The starting design is an antibody Fv modelled against a peptidase from Weeksellaceae, possibly just one domain of it. None of these binders has been made or assayed, so every structure and binding effect here is a prediction.

Target sequence: MSTHLYIATAKKQYGKLAKGMFVEITIRNASRPPTQKEVLEAINEKYGDKTAVNGLSLSNFDIAKQ

Starting design: VH: EVKLLESGGGLVQPGGSLKLSCAASGFTFSDYWMNWVRQAPGKGLEWIGEIAPNKSYINYTPSLKDKFIISRDNAKNTLYLQMIKVRSEDTALYYCVRTDDDDHSFVSWGQGTLVTVSA VL: QAVVTQESALTTSPGETVTLTCRSSTGAVTEDNLANWVQEKPDHLFTGLIGGTSNRVPGVPARFSGSLIGDKAALTITGAQTEDEAIYFCALALDDSRVFGGGTKLTVL

A model of the two together, with the target as the first chain:
């Protein structure tokens, strides 16, 4: 079993999403960047419901593999 | 309408280098992950690699990692593939592919540019 | 290393339901593998159909659907049409890279 860790960091303010808010996302058995759903759910879990609104594009995030 | 147009293919000798381009239009290029995929004659598709919209992340098929450099110029709406020390097995059609960040679908494909490596 | 396996050829008739499968040599296909389906028509005309296992690309006819069946990814065409005659590739995100299957030639007679 392998794991791949990514950090997604907000580039700009958008509603309740503040610049610099970030999440760590672990993806198992696949070497791929996180999806929009994975990032938005992680943000809302960490910072509270509706912090990242539906439809917020991943272009609003810097994605880095750790 | 999304359009992806590859160019820069042609005849190259083994050991040579070549830089392919993909001109993008019909969408905000700087918002999308981009990919290179190739298809050798009589063979299936091979994913080469991907690059993030802001260039913060570039990933390659491991066996191809030292053979190719993926880059992009968001001001010119252009994706690039630098090929290094080509070999005969690098003969293929090379495709520029846009993926959607919602589900990583390979939504849009170019027509391909042919690279022929001939001794 | 990892191999993605598809049926080499399938034949169906207009109006019938056909299912194409996509198997990984590394284990069961899961949602994490983000199965992708792509259609190739002559001459090297590629269009995306499905990503994220089951998400249809906008503009793709509703007769195309993606799913997991057992340990494989599957593309189902419900009510096949003659224009669906094509080669269908799947791709999986695996540990080292994205890997395409060899493609399934679908004939509609």
């Amino acid at each position: 079993m392998s794991t791949h860790l990514y950090i997604a960091t907000a580039k700009k303010q958008y509603g309740k999403l503040a610049k610099g808010m970030f999440v760590e996302i672990t993806i198992r058995n696949a070497s791929r960047p996180p999806t929009q759903k994975e990032v938005l759910e992680a943000i809302n879990e960490k910072y509270g419901d509706k912090t990242a609104v539906n439809g917020l594009s991943l272009s609003n995030f810097d994605i880095a593999k750790q | 309408e999304v359009k992806l147009l590859e160019s820069g293919g042609g005849l190259v000798q083994p050991g040579g280098s070549l830089k392919l381009s993909c001109a993008a239009s019909g969408f905000t290029f700087s918002d999308y992950w981009m990919n290179w995929v190739r298809q050798a004659p009589g063979k299936g598709l091979e994913w080469i690699g991907e690059i993030a919209p802001n260039k913060s992340y570039i990933n390659y098929t491991p066996s191809l990692k030292d053979k190719f450099i993926i880059s992009r110029d968001n001001a010119k709406n252009t994706l690039y593939l630098q090929m290094i020390k080509v070999r005969s097995e690098d003969t293929a059609l090379y495709y520029c592919v846009r993926t959607d960040d919602d589900d990583h679908s390979f939504v849009s494909w170019g027509q391909g540019t042919l690279v022929t490596v001939s001794a | 290393q990892a191999v993605v396996t598809q049926e080499s050829a399938l034949t169906t008739s207009p109006g019938e339901t056909v299912t194409l499968t996509c198997r990984s040599s590394t284990g069961a296909v899961t949602e994490d593998n983000l199965a992708n389906w792509v259609q190739e028509k002559p001459d090297h005309l590629f269009t995306g159909l499905i990503g994220g296992t089951s998400n249809r690309v906008p503009g793709v006819p509703a007769r195309f659907s993606g799913s997991l069946i057992g340990d494989k990814a599957a593309l189902t065409i419900t009510g096949a049409q003659t224009e669906d005659e094509a080669i269908y590739f799947c791709a999986l995100a695996l540990d080292d890279s994205r890997v395409f299957g060899g493609g399934t030639k679908l004939t509609v007679l």

The prefixes H: and L: mark the antibody's heavy and light chains, and residues without a prefix belong to the target. Numbering runs sequentially along each chain.

The Fv sits over the target loop from N29 to T35. The light chain surrounds R32, with a salt bridge from L:D32 and packing from L:L34 and L:A93, while L:L94 pairs its backbone with that of S31. On the heavy side, H:W33, H:E50 and H:H104 gather around P33. CDR-H2 reaches the strand residues Y6, D62 and K65, and CDR-H1 and CDR-H3 meet the helical residues Q36, L58 and S59. This design is the current lead until a candidate betters it.

## Candidate 1: L:R98A

Problem. L:R98, in CDR-L3, only grazes R32 and P33. What happens when it becomes alanine?

Solution. Predicted binding is greatly reduced, and the candidate cannot be placed reliably on the target. Such faint contacts do not explain the loss. The arginine may instead support the shape of the antibody's own loops.

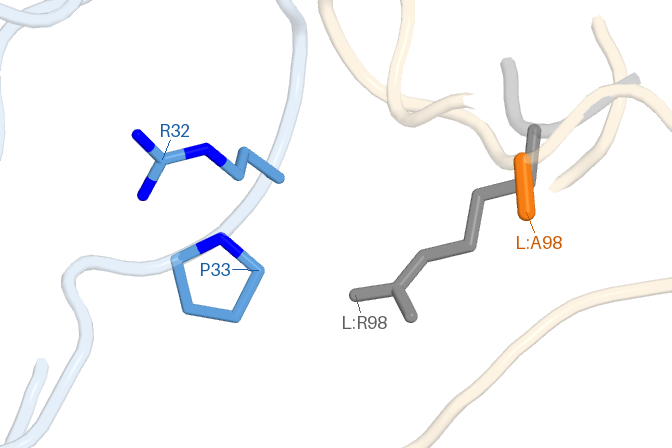
L:R98A laid onto the starting pose near R32 and P33, with the old side chain gray, the new one orange and target residues blue. Here and below, any dashes link polar atoms that lie close in one sampled model; the text counts only contacts that most of the models share.

## Candidate 2: L:D95R

Problem. L:D95, in CDR-L3, hydrogen-bonds to S2 and the A30 backbone and rests against N29. How does arginine fare here?

Solution. It leaves predicted binding much reduced, with no trustworthy pose. A short hydrogen-bond acceptor has become a long, positive donor, which probably cannot serve the same partners.

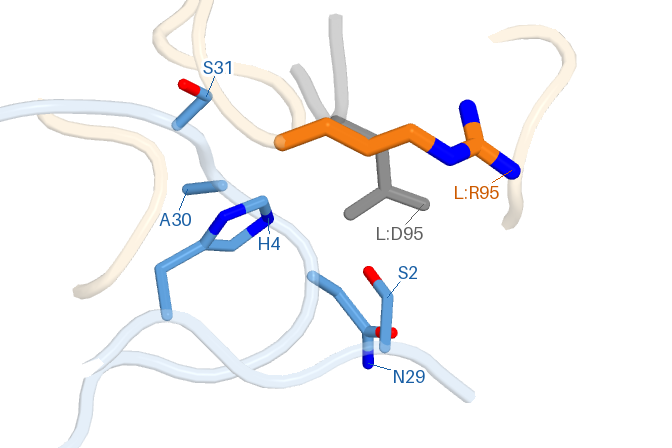
L:D95R laid onto the starting pose, with S2, H4, N29, A30 and S31.

## Candidate 3: L:A93R

Problem. L:A93, also in CDR-L3, lies against R32. What does an arginine in its place do?

Solution. Predicted binding is sharply reduced, and the model settles on no dependable arrangement. The likely trouble is added bulk and positive charge right beside the target's own arginine.

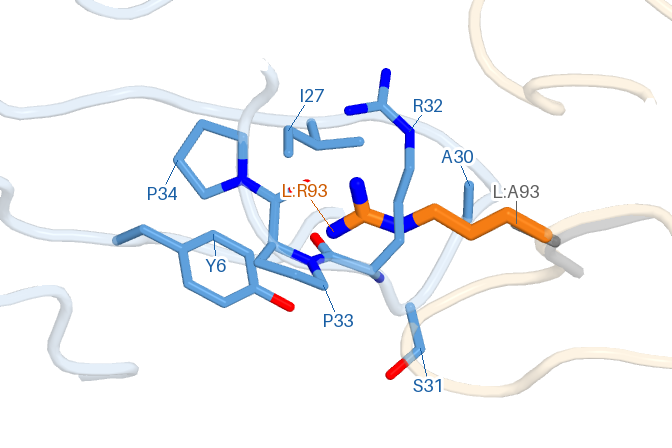
L:A93R laid onto the starting pose, among target residues including S31, R32 and P33.

## Candidate 4: L:S97G

Problem. L:S97, in CDR-L3, has no lasting contact with the target. What follows from a swap to glycine?

Solution. Predicted binding is greatly improved, and this candidate becomes the current lead. The glycine just brushes S31. Elsewhere, H:D102 gains a backbone-to-backbone hydrogen bond with Q36, and H:D31 loses its bond to S59. The glycine's own contact is too light to explain the gain, but its small size and backbone freedom may let the loop settle better.

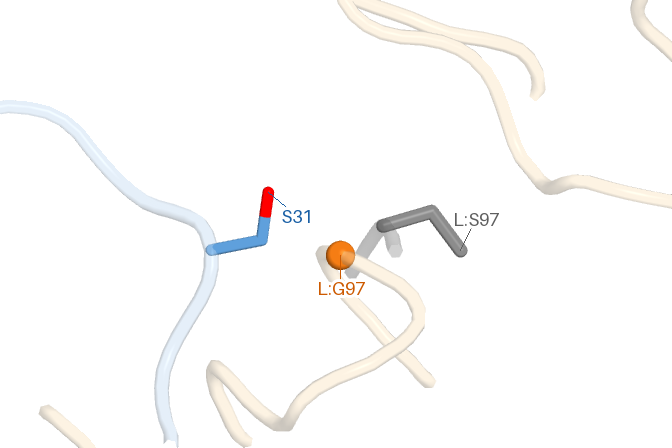
L:S97G beside S31.

## Candidate 5: L:D95F

Problem. In the current lead, L:D95 hydrogen-bonds to S2 and touches N29. How does phenylalanine compare?

Solution. Predicted binding is heavily reduced, and the pose becomes uncertain. Phenylalanine and arginine are both larger than aspartate and lack its acceptor oxygens, which suggests that this polar spot prefers a compact acceptor.

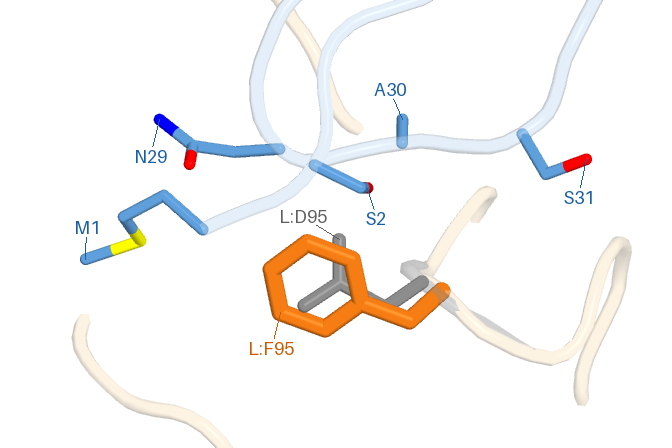
L:D95F with M1, S2, N29, A30 and S31.

## Candidate 6: L:L34V

Problem. L:L34, in CDR-L1, leans on both R32 and T35. What is the effect of valine?

Solution. Predicted binding is reduced. Valine keeps R32 but no longer reaches T35, and new packing between L:D95 and S2 does not make up the difference. Leucine's extra length seems useful for spanning this part of the loop.

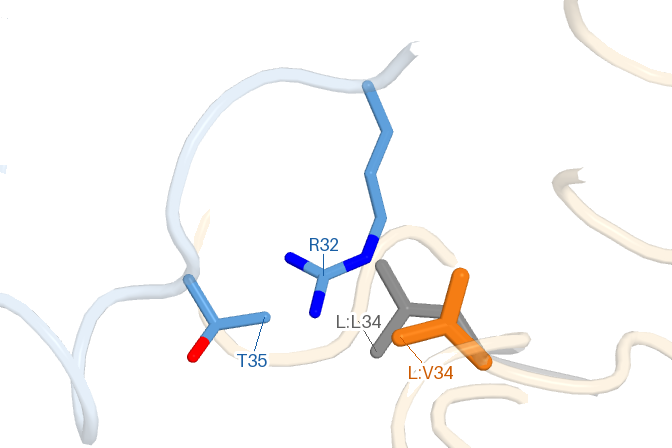
L:L34V with R32 and T35.

## Candidate 7: H:Y57L

Problem. H:Y57, in CDR-H2, lies against K65 in the current lead. What does leucine do there?

Solution. The swap brings greatly reduced predicted binding. Leucine touches both Y6 and K65, and L:D95 regains its bond to the A30 backbone, while H:N59 loses a hydrogen bond to S31. These changes do not readily explain so large a drop. A flat aromatic ring may simply fit the strand surface better than a branched side chain.

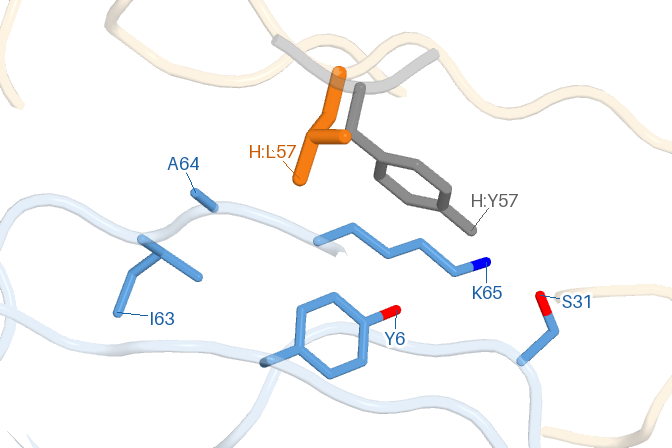
H:Y57L with Y6, S31, I63, A64 and K65.

## Candidate 8: L:L34Y

Problem. L:L34 still contacts R32 and T35. How does tyrosine fare in its place?

Solution. Predicted binding is strongly reduced. Tyrosine keeps both contacts and adds a hydrogen bond to T35, so the contacts alone do not account for the result. Taken with valine, it suggests a space sized for leucine, where a ring may be too bulky.

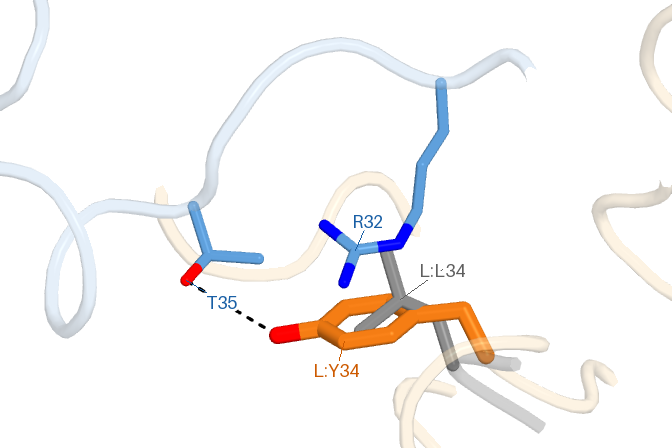
L:L34Y with R32 and T35.

## Candidate 9: H:D31R

Problem. In the current lead, H:D31 of CDR-H1 forms a salt bridge with K11 and touches S59. What happens when arginine reverses the charge?

Solution. Here predicted binding is reduced. Arginine stays against S59, but the salt bridge is gone. Facing a lysine, a negative side chain is probably the better match.

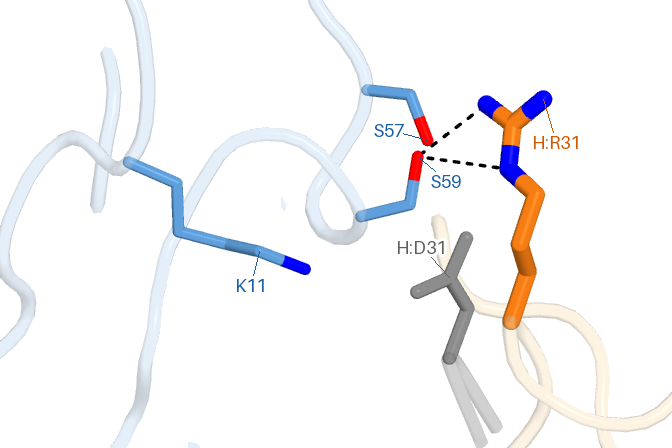
H:D31R with K11, S57 and S59.

## Candidate 10: L:G97K

Problem. L:G97 makes only glancing contact with S31. What comes of swapping it for lysine?

Solution. Predicted binding is far reduced, and no reliable pose emerges. Since even serine does worse than glycine here, a long, charged side chain may crowd the loop or restrict its backbone.

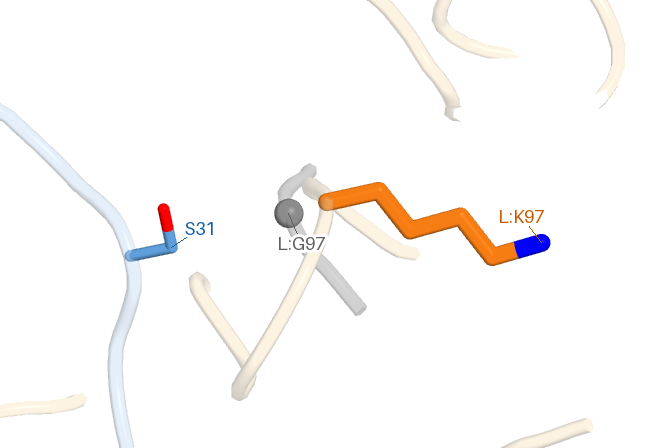
L:G97K beside S31.

## Candidate 11: L:G97F

Problem. The same glycine next to S31 now becomes phenylalanine. How does an uncharged ring fare?

Solution. Again predicted binding is greatly reduced, with the placement left in doubt. Polar, charged and aromatic side chains all trail glycine, which points to space or backbone shape as the constraint.

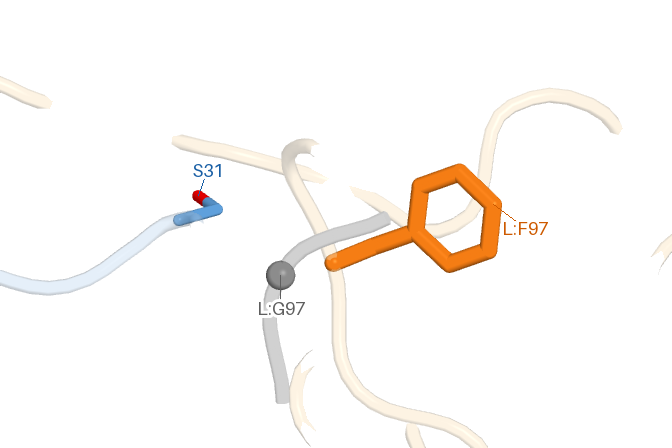
L:G97F beside S31.

## Candidate 12: H:H104K

Problem. H:H104, in CDR-H3, rests on P33 and hydrogen-bonds to the P34 backbone. What does lysine change?

Solution. With lysine, predicted binding is reduced. It touches P33 and T35 but lacks the bond to P34. Although L:D95 gains a hydrogen bond to the target's H4, H:D101 loses one to S57 and H:D102 loses its hold on Q36. Histidine's rigid ring probably helps position the rest of CDR-H3.

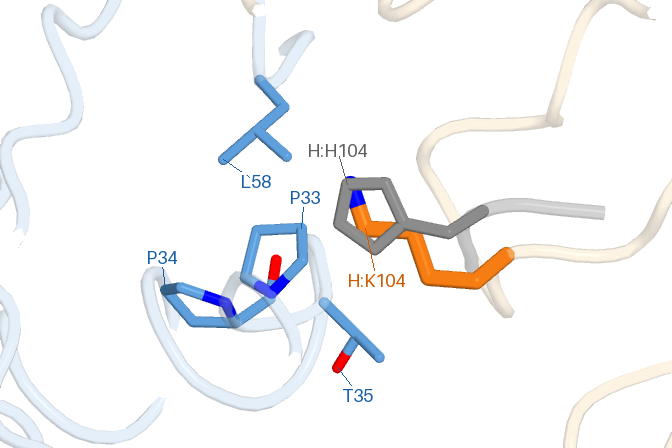
H:H104K with P33, P34, T35 and L58.

## Candidate 13: H:N54D

Problem. H:N54, in CDR-H2, hydrogen-bonds to D62. What results from a swap to the similarly shaped aspartate?

Solution. Predicted binding is markedly reduced, a large drop for so small a swap. The hydrogen bond gives way to neighboring negative charges, and their repulsion is the likely cause. The H:D101 bond to S57 and the H:D102 contacts with Q36 also disappear, although L:D95 regains the A30 backbone.

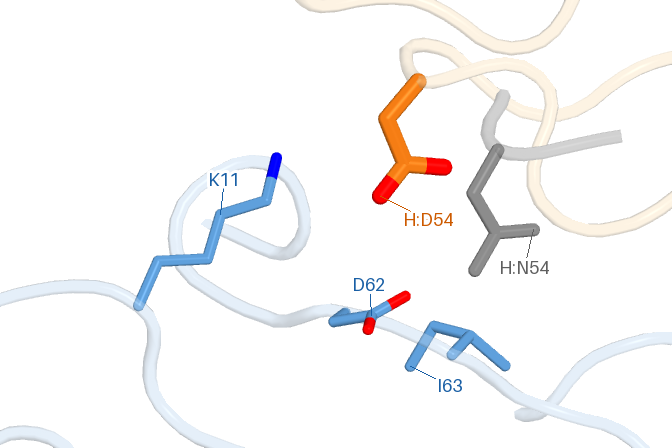
H:N54D with K11, D62 and I63.

## Candidate 14: H:D101N

Problem. H:D101, in CDR-H3, hydrogen-bonds to S57 and to the backbone of L58 and S59, and it sits against L58. How does asparagine compare?

Solution. Predicted binding is improved, making this the current lead, with L:S97G carried along. Asparagine only skims P34, L58 and S59. The neighboring H:D102 now bonds to the L58 backbone, and H:D31 loses contact with S59. The contacts do not clearly explain the gain, though removing a charge from this very acidic loop may ease internal repulsion.

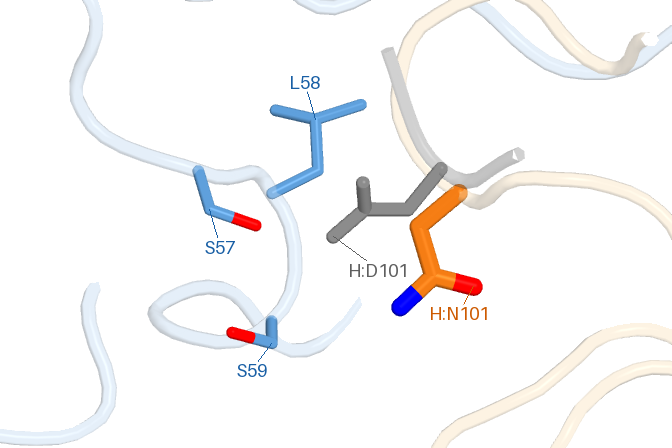
H:D101N with S57, L58 and S59.

## Candidate 15: H:N54H

Problem. In the current lead, H:N54 has only a faint contact with D62. What does histidine do here?

Solution. Predicted binding is essentially unchanged, so asparagine stays. Histidine hydrogen-bonds to K11, while H:D31 touches S59, H:Y57 touches A64 and H:N59 bonds to K65, all without a net benefit. The position appears to accept either of these largely neutral polar residues, in contrast to aspartate.

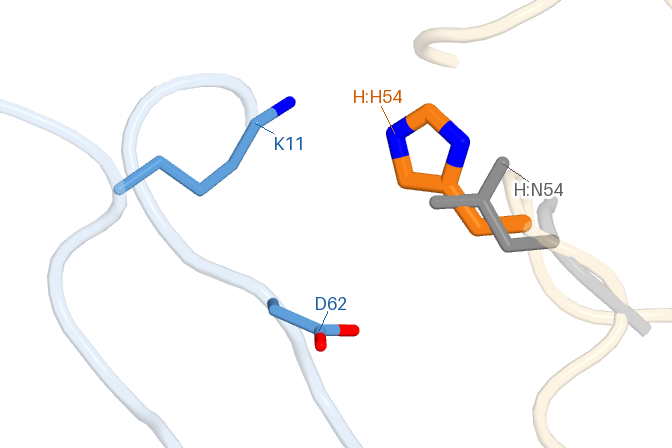
H:N54H with K11 and D62.

## Candidate 16: H:D102E

Problem. H:D102, in CDR-H3, pairs its backbone with that of Q36, lies against Q36 and S57, and hydrogen-bonds to the L58 backbone. What is the effect of the longer glutamate?

Solution. The result is improved predicted binding, and the candidate becomes the current lead. Glutamate keeps only the backbone pairing with Q36. However, H:D31 returns to S59, H:W33 reaches L58, and H:N59 exchanges its bond to S31 for one to K65. The benefit may therefore come from a resettling of the heavy chain on the target.

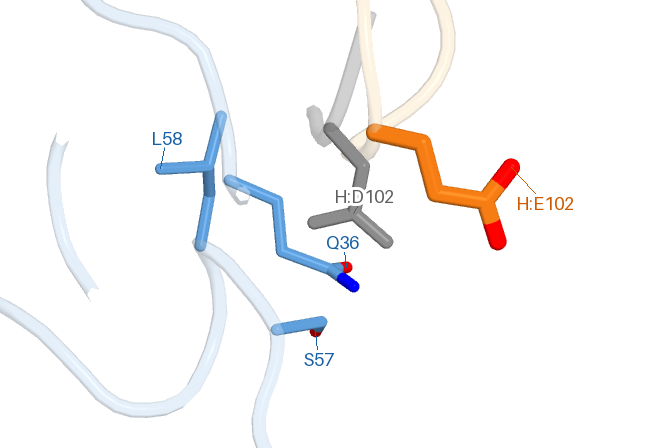
H:D102E with Q36, S57 and L58.

## What this target wants

The best design overall carries L:S97G and H:D101N/D102E. Its predicted binding is greatly improved over the start, and its interface is modelled with confidence.

Final design: VH: EVKLLESGGGLVQPGGSLKLSCAASGFTFSDYWMNWVRQAPGKGLEWIGEIAPNKSYINYTPSLKDKFIISRDNAKNTLYLQMIKVRSEDTALYYCVRTDNEDHSFVSWGQGTLVTVSA VL: QAVVTQESALTTSPGETVTLTCRSSTGAVTEDNLANWVQEKPDHLFTGLIGGTSNRVPGVPARFSGSLIGDKAALTITGAQTEDEAIYFCALALDDGRVFGGGTKLTVL

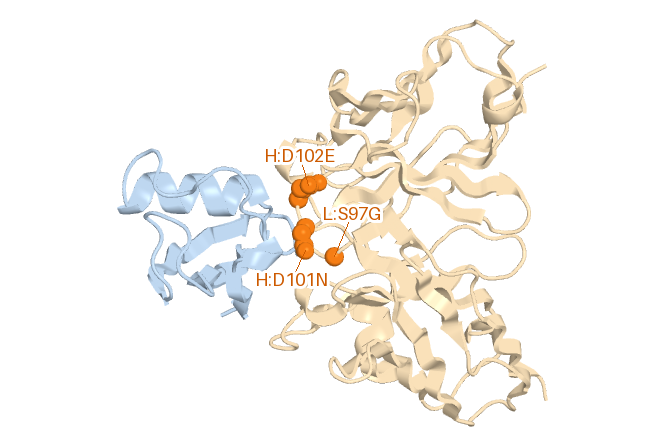
The whole final complex, with the target pale blue, the binder pale orange and the side chains that differ from the start as orange spheres.

Along the target's N29 to T35 loop, the predictions favor closely fitted side chains. These are alanine at L:93 against R32, leucine at L:34 across R32 and T35, and a compact acceptor, aspartate, at L:95 near M1, S2 and N29. They also favor glycine at L:97 and arginine at L:98, although neither makes much direct contact. The L:D32 salt bridge to R32, the L:L94 backbone bond to S31 and the packing of H:W33 and H:E50 on P33 persist, but no swap probes them.

On the heavy chain, the predictions favor an acid at H:31 facing K11, a neutral polar residue at H:54, and tyrosine at H:57 over Y6, A64 and K65. In CDR-H3 they favor histidine at H:104 against P33 and P34, with asparagine at H:101 and glutamate at H:102, whose backbones bond to L58 and Q36 respectively in the final model.

They disfavor added bulk at L:93, L:95 and L:97, valine or tyrosine at L:34, positive charge facing R32 or K11, and negative charge beside D62. An extra hydrogen bond is no guarantee of better predicted binding, and a residue that hardly meets the target can still matter greatly.